Student: What chemical problem does this site pose for a binder?

Tutor: The target, a polymerase beta nucleotidyltransferase domain-containing protein from Chlorobiaceae, mixes oily side chains with acidic ones. Covering the former sheds water favourably, while burying the latter without a partner is costly. All structures and binding changes here come from computer predictions, not measurements.

Student: The target sequence is: MHAKDSKNGEIKRLRQYLENRSDVSFAMVFGSFARGKERKGSDLDVAIFFLEDVVPQGFDVLVFEQELSDVAEREVDLVILNSAGIFLRHQIQKCHQMLVLHSKLAYERYRERTMQDYDEYRYLNPEKSYA

The starting binder, a 64-residue minibinder, is: QKLNFNVADLQAIVDAKTPDELRDRRYATRRQVDASDPDAPDYDFFKTLLRLTDATLRAVEAAR

Predicted complex (target, then binder):
């Protein structure tokens, strides 16, 4: 039995759950799971871009995060991409696994904005932008 | 534009957690706050959640 056979179960359950959500535009796994460096007990990092008129806030974020954790059968750390900062969005874009892509158009617009925002950040902070 | 919330409701959530769950919550909430625009509608919500989580965890560890 391979020590990593169960990780595909978490991602498969999350994908199936999120595929049925009408409020999710696209979703990704990032962090140690996306890099293949997860350890026993590692939290599963999930980033979601919601439809703009239904973005969860406050308690709704905590409730949704718990639902994802229950579905995955592992602790999930949720990032709301609609309001995430430039550096985090850039880091996620560099290394992720796509879970759900309900709107290719929304994803491409998000990707373009993320690149543009990071390019501006590098222009204003040249000493901090080494690759 | 700022989200209204009751601190007692957040404290109740935090009080229901085990120490391990509090450590996980603290880590995730710190990342949320660090990544968030301070002008976001729920920034103060997550800053408050972080403060309560850390204080509760410290109190539980001290009462051991």
């Amino acid at each position: 039995m391979h020590a990593k056979d169960s990780k595909n179960g978490e991602i498969k359950r999350l994908r199936q759950y999120l595929e049925n959500r009408s409020d999710v535009s696209f979703a990704m796994v990032f962090g140690s799971f996306a890099r293949g460096k997860e350890r026993k007990g590692s939290d599963l990092d999930v980033a979601i871009f919601f439809l703009e008129d239904v973005v969860p806030q406050g308690f709704d974020v905590l409730v949704f995060e718990q639902e994802l954790s229950d579905v995955a059968e592992r602790e999930v750390d949720l990032v709301i991409l609609n309001s995430a900062g430039i550096f985090l969005r850039h880091q996620i874009q560099k290394c992720h696994q796509m879970l759900v892509l309900h709107s290719k158009l929304a994803y491409e617009r998000y990707r373009e904005r993320t690149m543009q925002d990071y390019d501006e950040y590098r222009y204003l902070n040249p000493e901090k932008s080494y690759a | 534009q700022k989200l209204n919330f009751n601190v007692a409701d957040l404290q109740a959530i935090v009080d229901a957690k085990t120490p391990d769950e509090l450590r996980d919550r603290r880590y995730a909430t710190r990342r949320q706050v660090d990544a968030s625009d301070p002008d976001a509608p729920d920034y103060d919500f997550f800053k408050t959640l972080l403060r309560l989580t850390d204080a509760t965890l410290r109190a539980v560890e001290a009462a051991r």

How does it sit on the target?

Tutor: It has no reliable predicted placement. It is our first reference, meaning the best design so far, from which each new one is made and against which it is judged.

Student: The first design changes the binder's first and second helices, where no contacts can yet be assigned. Would you expect L10→D + R31→Y to loosen its hold?

Tutor: Yes, the predicted hold loosens. The placement stays uncertain, so contacts cannot explain why.

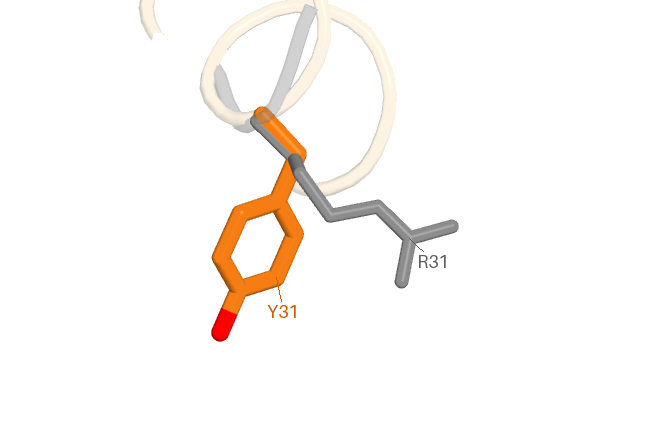
R31→Y, with the old binder laid onto the new pose and no target residue near enough to draw; close-ups show old side chains in gray, new ones in orange and target residues in blue. Only one of the repeated predictions is pictured each time, with dashes for its possible hydrogen bonds; the discussion ignores those that don't recur across predictions.

Student: Binder A35 in helix 2, D42 in a loop and F46 in helix 3 also lack known partners. Is binding worse or better with A35→Y + D42→T + F46→Y?

Tutor: Worse, by prediction. Again no dependable pose emerges, and the three effects cannot be separated.

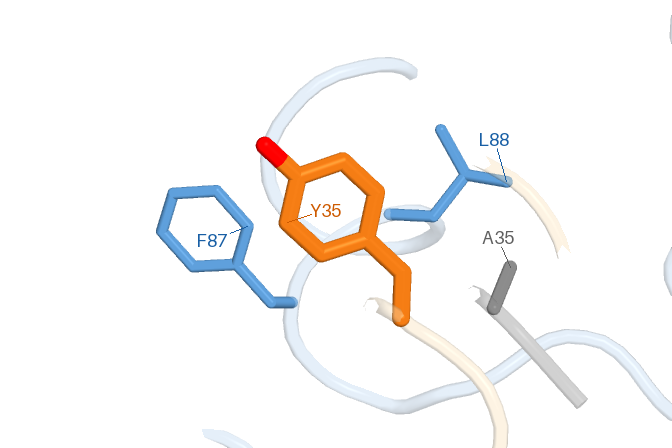
A35→Y with target F87 and L88.

Student: Binder R51 and V60 lie in helix 3, likewise without assigned contacts. Assess whether R51→Q + V60→R damages binding.

Tutor: It doesn't; predicted binding improves, and this becomes the reference. The binder now has a defined pose, yet neither new residue steadily touches the target. Any effect is presumably indirect, perhaps through the binder's own fold.

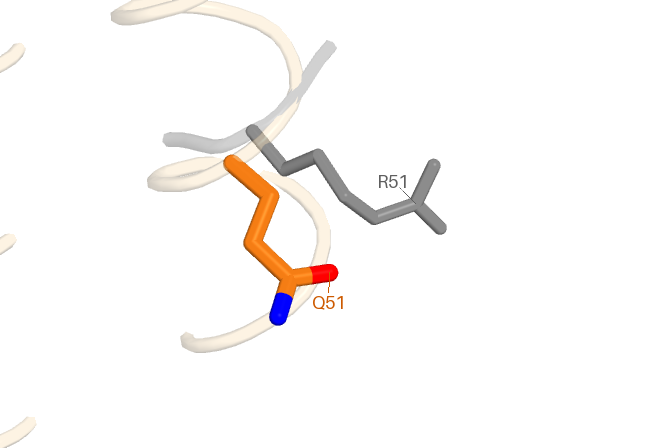
R51→Q, with no target residue close enough to draw.

Student: In that pose, binder D9 in helix 1 and Q32 in helix 2 have no steady partners. How does D9→K + Q32→R affect the thermodynamic favourability of binding?

Tutor: It is predicted to go down, and the pose becomes uncertain. Extra positive charge is evidently not enough, even near an acidic surface.

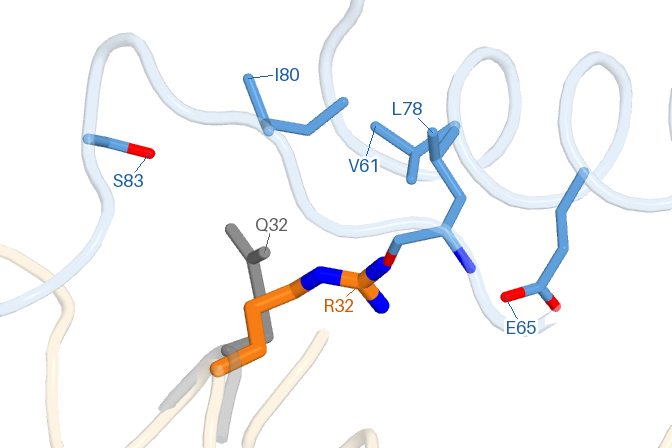
Q32→R laid onto the earlier pose, with target V61, E65, L78, I80 and S83.

Student: Binder L10 has no steady contact, while L49 in helix 3 rests against target L62. Does L10→A + L49→F improve affinity?

Tutor: No, predicted affinity drops, and no clear placement remains. The ring may crowd L62, or alanine may leave a gap in the binder's core.

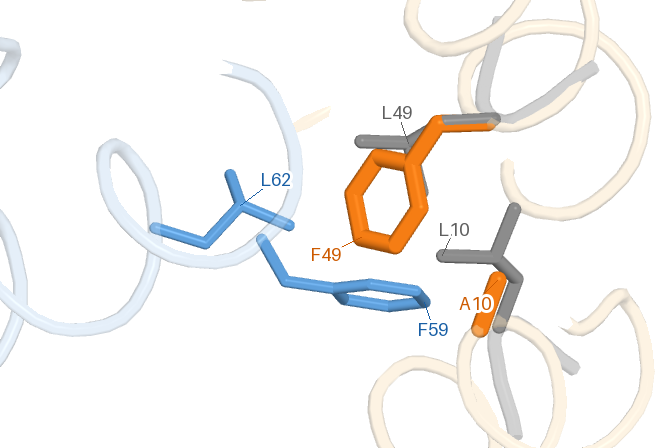
L49→F and L10→A with target F59 and L62.

Student: Binder I13 in helix 1 lies against target F59, and K47 in helix 3 has no regular partner. Does I13→T + K47→E hurt binding?

Tutor: No, modelled binding is essentially unchanged, so the reference stays. T13 only grazes F59 and E47 finds no partner, suggesting that isoleucine's fuller contact is dispensable.

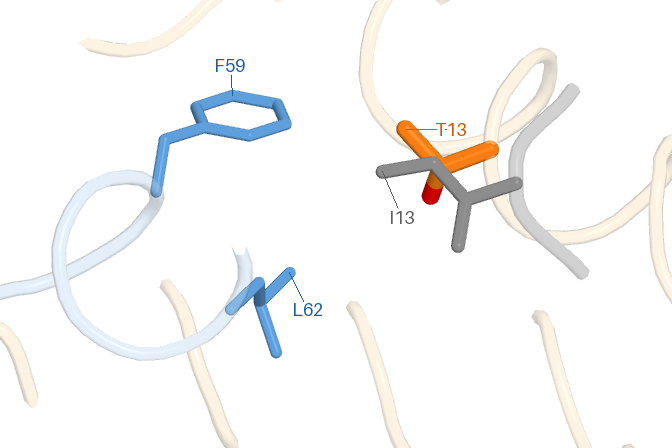
I13→T with target F59 and L62.

Student: In binder helix 2, E21 is unengaged and R25 forms a salt bridge with target E65. Binder F46 covers target G58 and V61. Would you expect E21→L + R25→E + F46→M to loosen the hold?

Tutor: Yes, the predicted hold loosens greatly and the pose is no longer trustworthy. Glutamate could repel E65, and methionine lacks the ring's broad face; either might contribute.

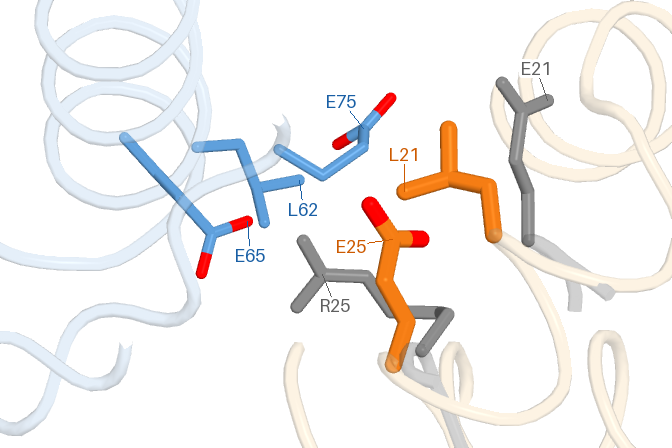
R25→E and E21→L laid onto the earlier pose, with target L62, E65 and E75.

Student: Binder R31 pairs with target D45 and leans on L88, while the binder's loop residue P41 meets target Q57. Is binding worse or better with R31→L + P41→S?

Tutor: Far worse in the prediction, with no settled pose. Leucine cannot supply the salt bridge, and serine may slacken the loop, but neither effect is isolated.

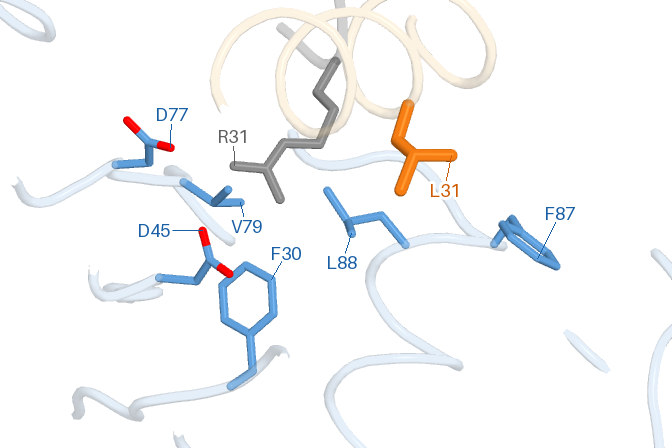
R31→L with target F30, D45, D77, V79, F87 and L88.

Student: Binder I13 touches target F59, E21 is free, and R31 has that bridge to target D45. Assess whether I13→F + E21→R + R31→E damages binding.

Tutor: It does; computed binding suffers badly and the placement is lost. Putting an acid beside D45 is a plausible cause, though the bulkier F13 could also interfere.

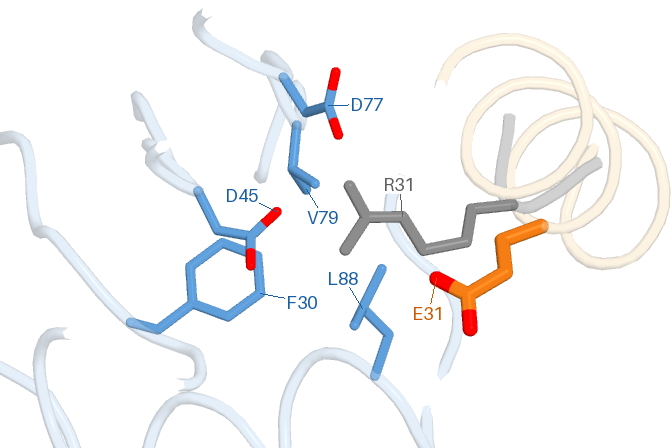
R31→E laid onto the earlier pose, with target F30, D45, D77, V79 and L88.

Student: Binder I13 contacts target F59, P19 in helix 2 has no steady partner, and R25 pairs with target E65. How does I13→T + P19→D + R25→L affect the favourability of binding?

Tutor: It goes up sharply in the prediction, making this the reference. T13 brushes F59, D19 has no steady contact, and L25 skims target L62. The pose also shifts: binder R31 leaves target D45 for E65 and D77, and binder Y27 hydrogen-bonds to target D43. Binder P41 and F45 lose their packing against target Q57 and L62, respectively. Removing R25 may free E65 for R31, but no replacement can be credited alone.

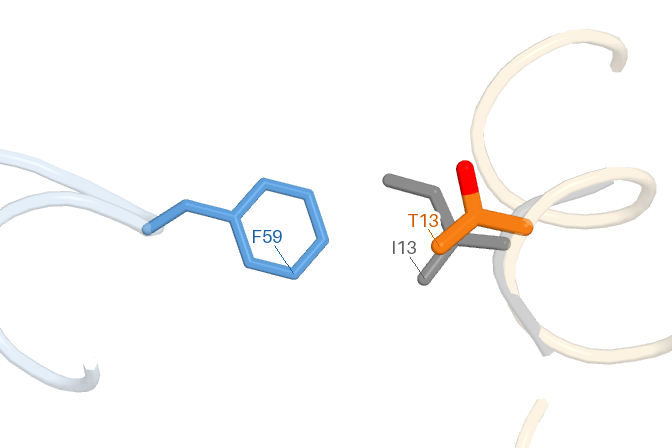
I13→T with target F59, the old binder laid onto the new pose.

Student: Now binder R31 bridges target E65 and D77, while F46 covers target G58, V61 and L62. Does R31→N + F46→Y improve affinity?

Tutor: No, predicted affinity drops steeply, leaving no reliable pose. Asparagine gives up the charge, and tyrosine may push a hydroxyl into a snug, oily contact.

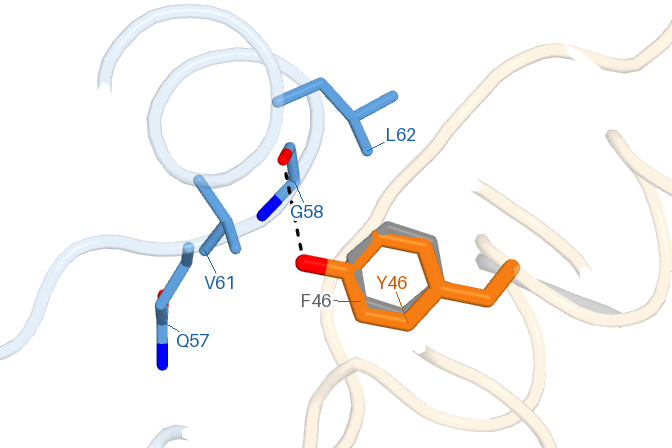
F46→Y with target Q57, G58, V61 and L62.

Student: Binder T29 in helix 2 grazes target L62, and R31 holds its two acids. Does T29→V + R31→K hurt binding?

Tutor: No, predicted binding is essentially unchanged, and we keep the reference. V29 makes the same light touch, and K31 retains both salt bridges, so either long, positive side chain seems to serve.

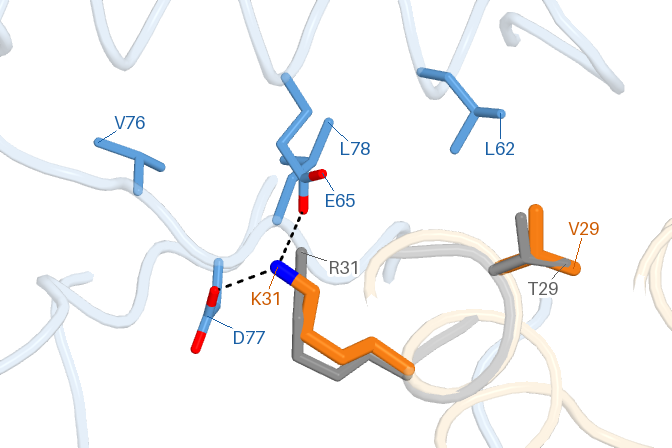
R31→K and T29→V with target L62, E65, V76, D77 and L78.

Student: Binder P41 lightly touches target Q57 and S83, and F46 sits on G58, V61 and L62. Would you expect P41→A + F46→H to loosen the hold?

Tutor: Yes, considerably, and the modelled pose becomes unreliable. Histidine is probably too polar for that patch. Every design replacing F46 so far has fared worse, though always with other changes present.

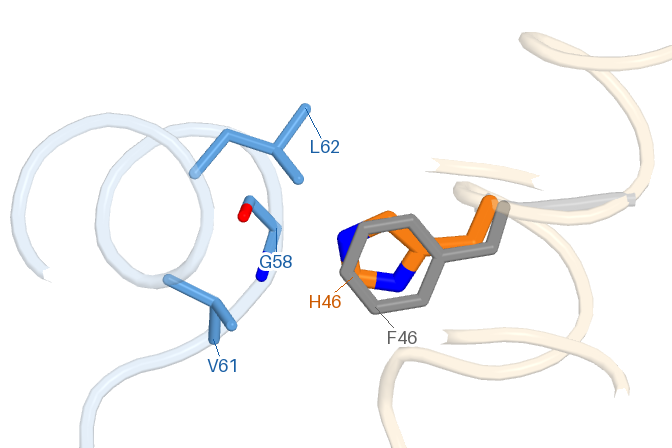
F46→H laid onto the earlier pose, with target G58, V61 and L62.

Student: Among the binder's loop residues, N6 and T18 have no steady contacts, and S36 skims target S83, A84 and G85. Is binding worse or better with N6→D + T18→S + S36→M?

Tutor: Neither; it is predicted to be about the same, so the reference stands. D6 and S18 remain unengaged, and M36 skims the same loop, apparently finding no pocket for its extra length.

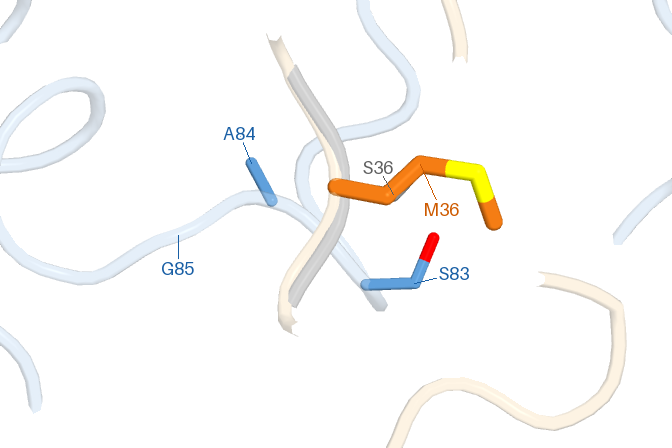
S36→M with target S83, A84 and G85.

Student: Binder T13 brushes target F59, and R31 pairs with target E65 and D77. Assess whether T13→I + R31→N damages binding.

Tutor: It doesn't; predicted binding is stable, and the reference stays. I13 regains firm contact with F59. N31 only grazes D77, but binder Y27 now lies against that acid and hydrogen-bonds to it, perhaps compensating. So the salt bridges can be spared here, which casts suspicion on F46→Y in the earlier design containing N31.

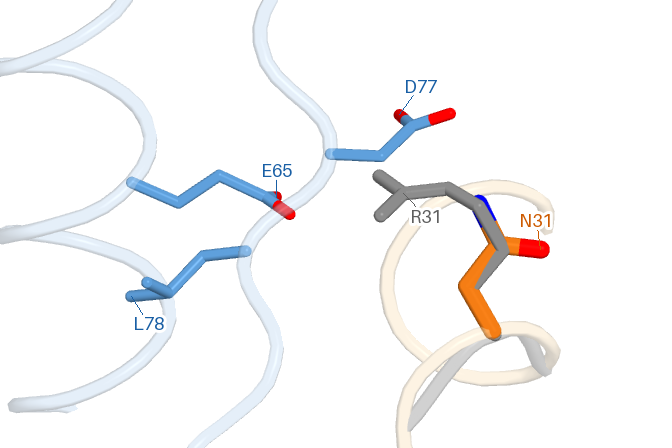
R31→N with target E65, D77 and L78.

Student: Besides R31's bridges, the binder's loop residue D37 makes a backbone hydrogen bond with target S83, and F45 in helix 3 covers target G58 and F59. How does R31→K + D37→G + F45→M affect the favourability of binding?

Tutor: It is predicted to fall a long way. Yet K31 keeps both bridges and adds target E75, G37 keeps the backbone bond, and M45 touches the same residues. Binder F46 does lose target V61. Since lysine was tolerated before, a floppier loop or the missing ring is the likelier cause.

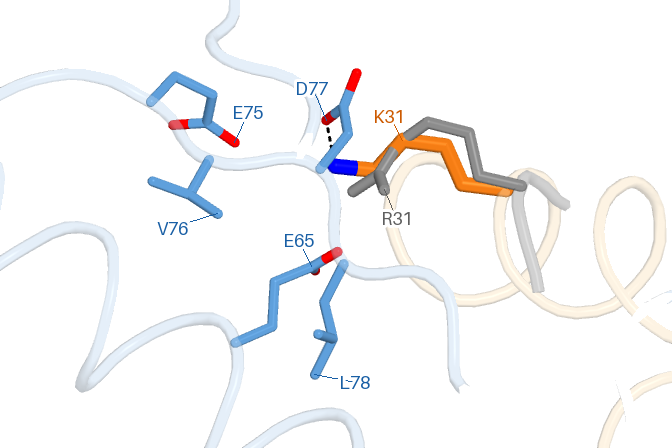
R31→K with target E65, E75, V76, D77 and L78.

Student: Binder Q32 touches target V61 and hydrogen-bonds to L78's backbone. Binder D42 touches target Q57 and bonds to G58's backbone, and L49 meets target F59. Does Q32→S + D42→F + L49→M improve affinity?

Tutor: No, computed affinity drops heavily, with no dependable pose. Serine is probably too short to reach L78, and phenylalanine's ring cannot replace aspartate's hydrogen bond. Methionine's share is unknown.

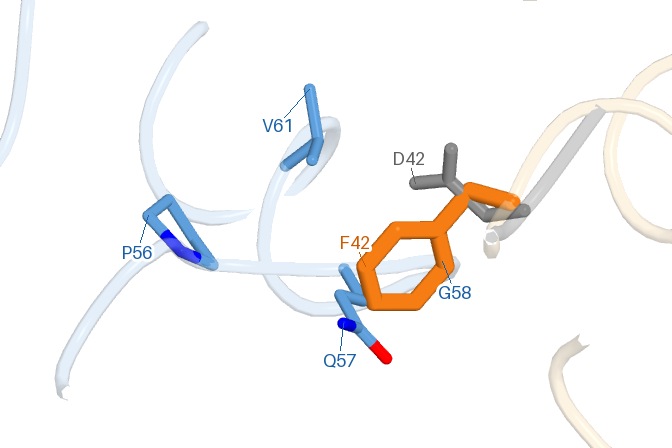
D42→F laid onto the earlier pose, with target P56, Q57, G58 and V61.

Student: Binder L10 rests on target F59, A35 shares a backbone hydrogen bond with target G85, and P41 brushes target Q57 and S83. Does L10→I + A35→P + P41→L hurt binding?

Tutor: Yes, it hurts predicted binding greatly. I10 and P35 have no steady contacts, though L41 presses on Q57. Binder D37 trades its bond to S83 for contact with G85, and D42 no longer packs against Q57. Proline lacks an amide hydrogen and strains helices, so it may disrupt this backbone pairing, though it is not tested alone.

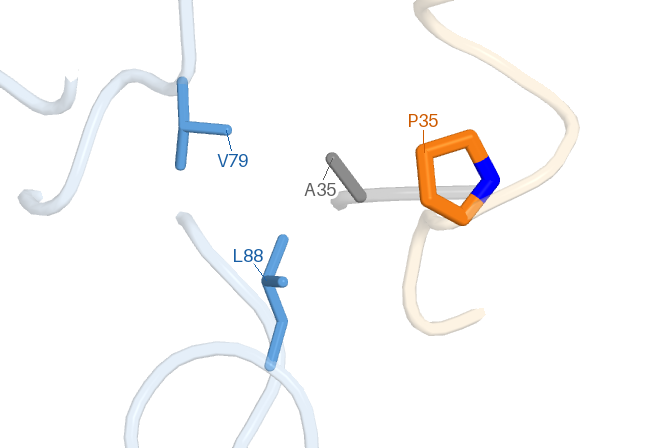
A35→P with target V79 and L88.

Student: Which design comes out best overall?

Tutor: The one carrying R51→Q + V60→R and then I13→T + P19→D + R25→L. It is predicted to bind far better than the start, with a confidently modelled interface.

Its sequence is: QKLNFNVADLQATVDAKTDDELRDLRYATRRQVDASDPDAPDYDFFKTLLQLTDATLRAREAAR

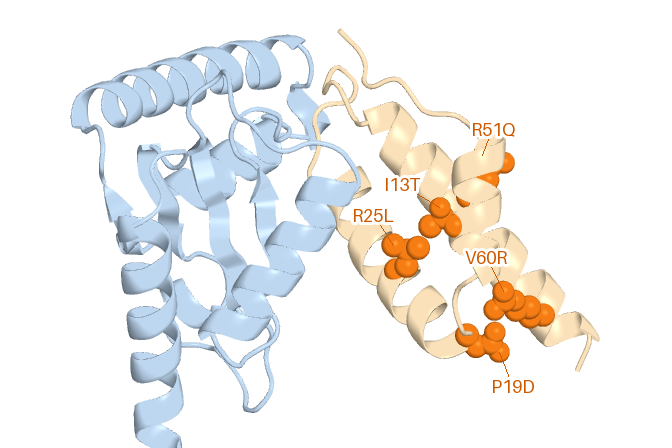
The whole final complex, with the target pale blue, the binder pale orange and side chains that differ from the start as orange spheres.

Student: What does this target want from a binder?

Tutor: The predictions favor hydrophobic cover for the target's G58, F59, V61 and L62: phenylalanines at binder positions 45 and 46, and leucines at 10 and 49. They also favor hydrogen bonds to the target's backbone, from glutamine 32 to L78 and aspartate 42 to G58, with the backbone of binder A35 and D37 meeting target G85 and S83.

The target's acids allow more choice. Arginine or lysine at binder position 31 pairs with E65 and D77, while tyrosine 27 bonds to D43; asparagine at 31 is tolerated in a design where that tyrosine reaches D77.

Because replacements came in groups, the cautions are inferences. The predictions argue against polar rings at binder position 46, an acid at 31, proline at 35, and giving up the hydrogen-bonding side chains at 32 and 42.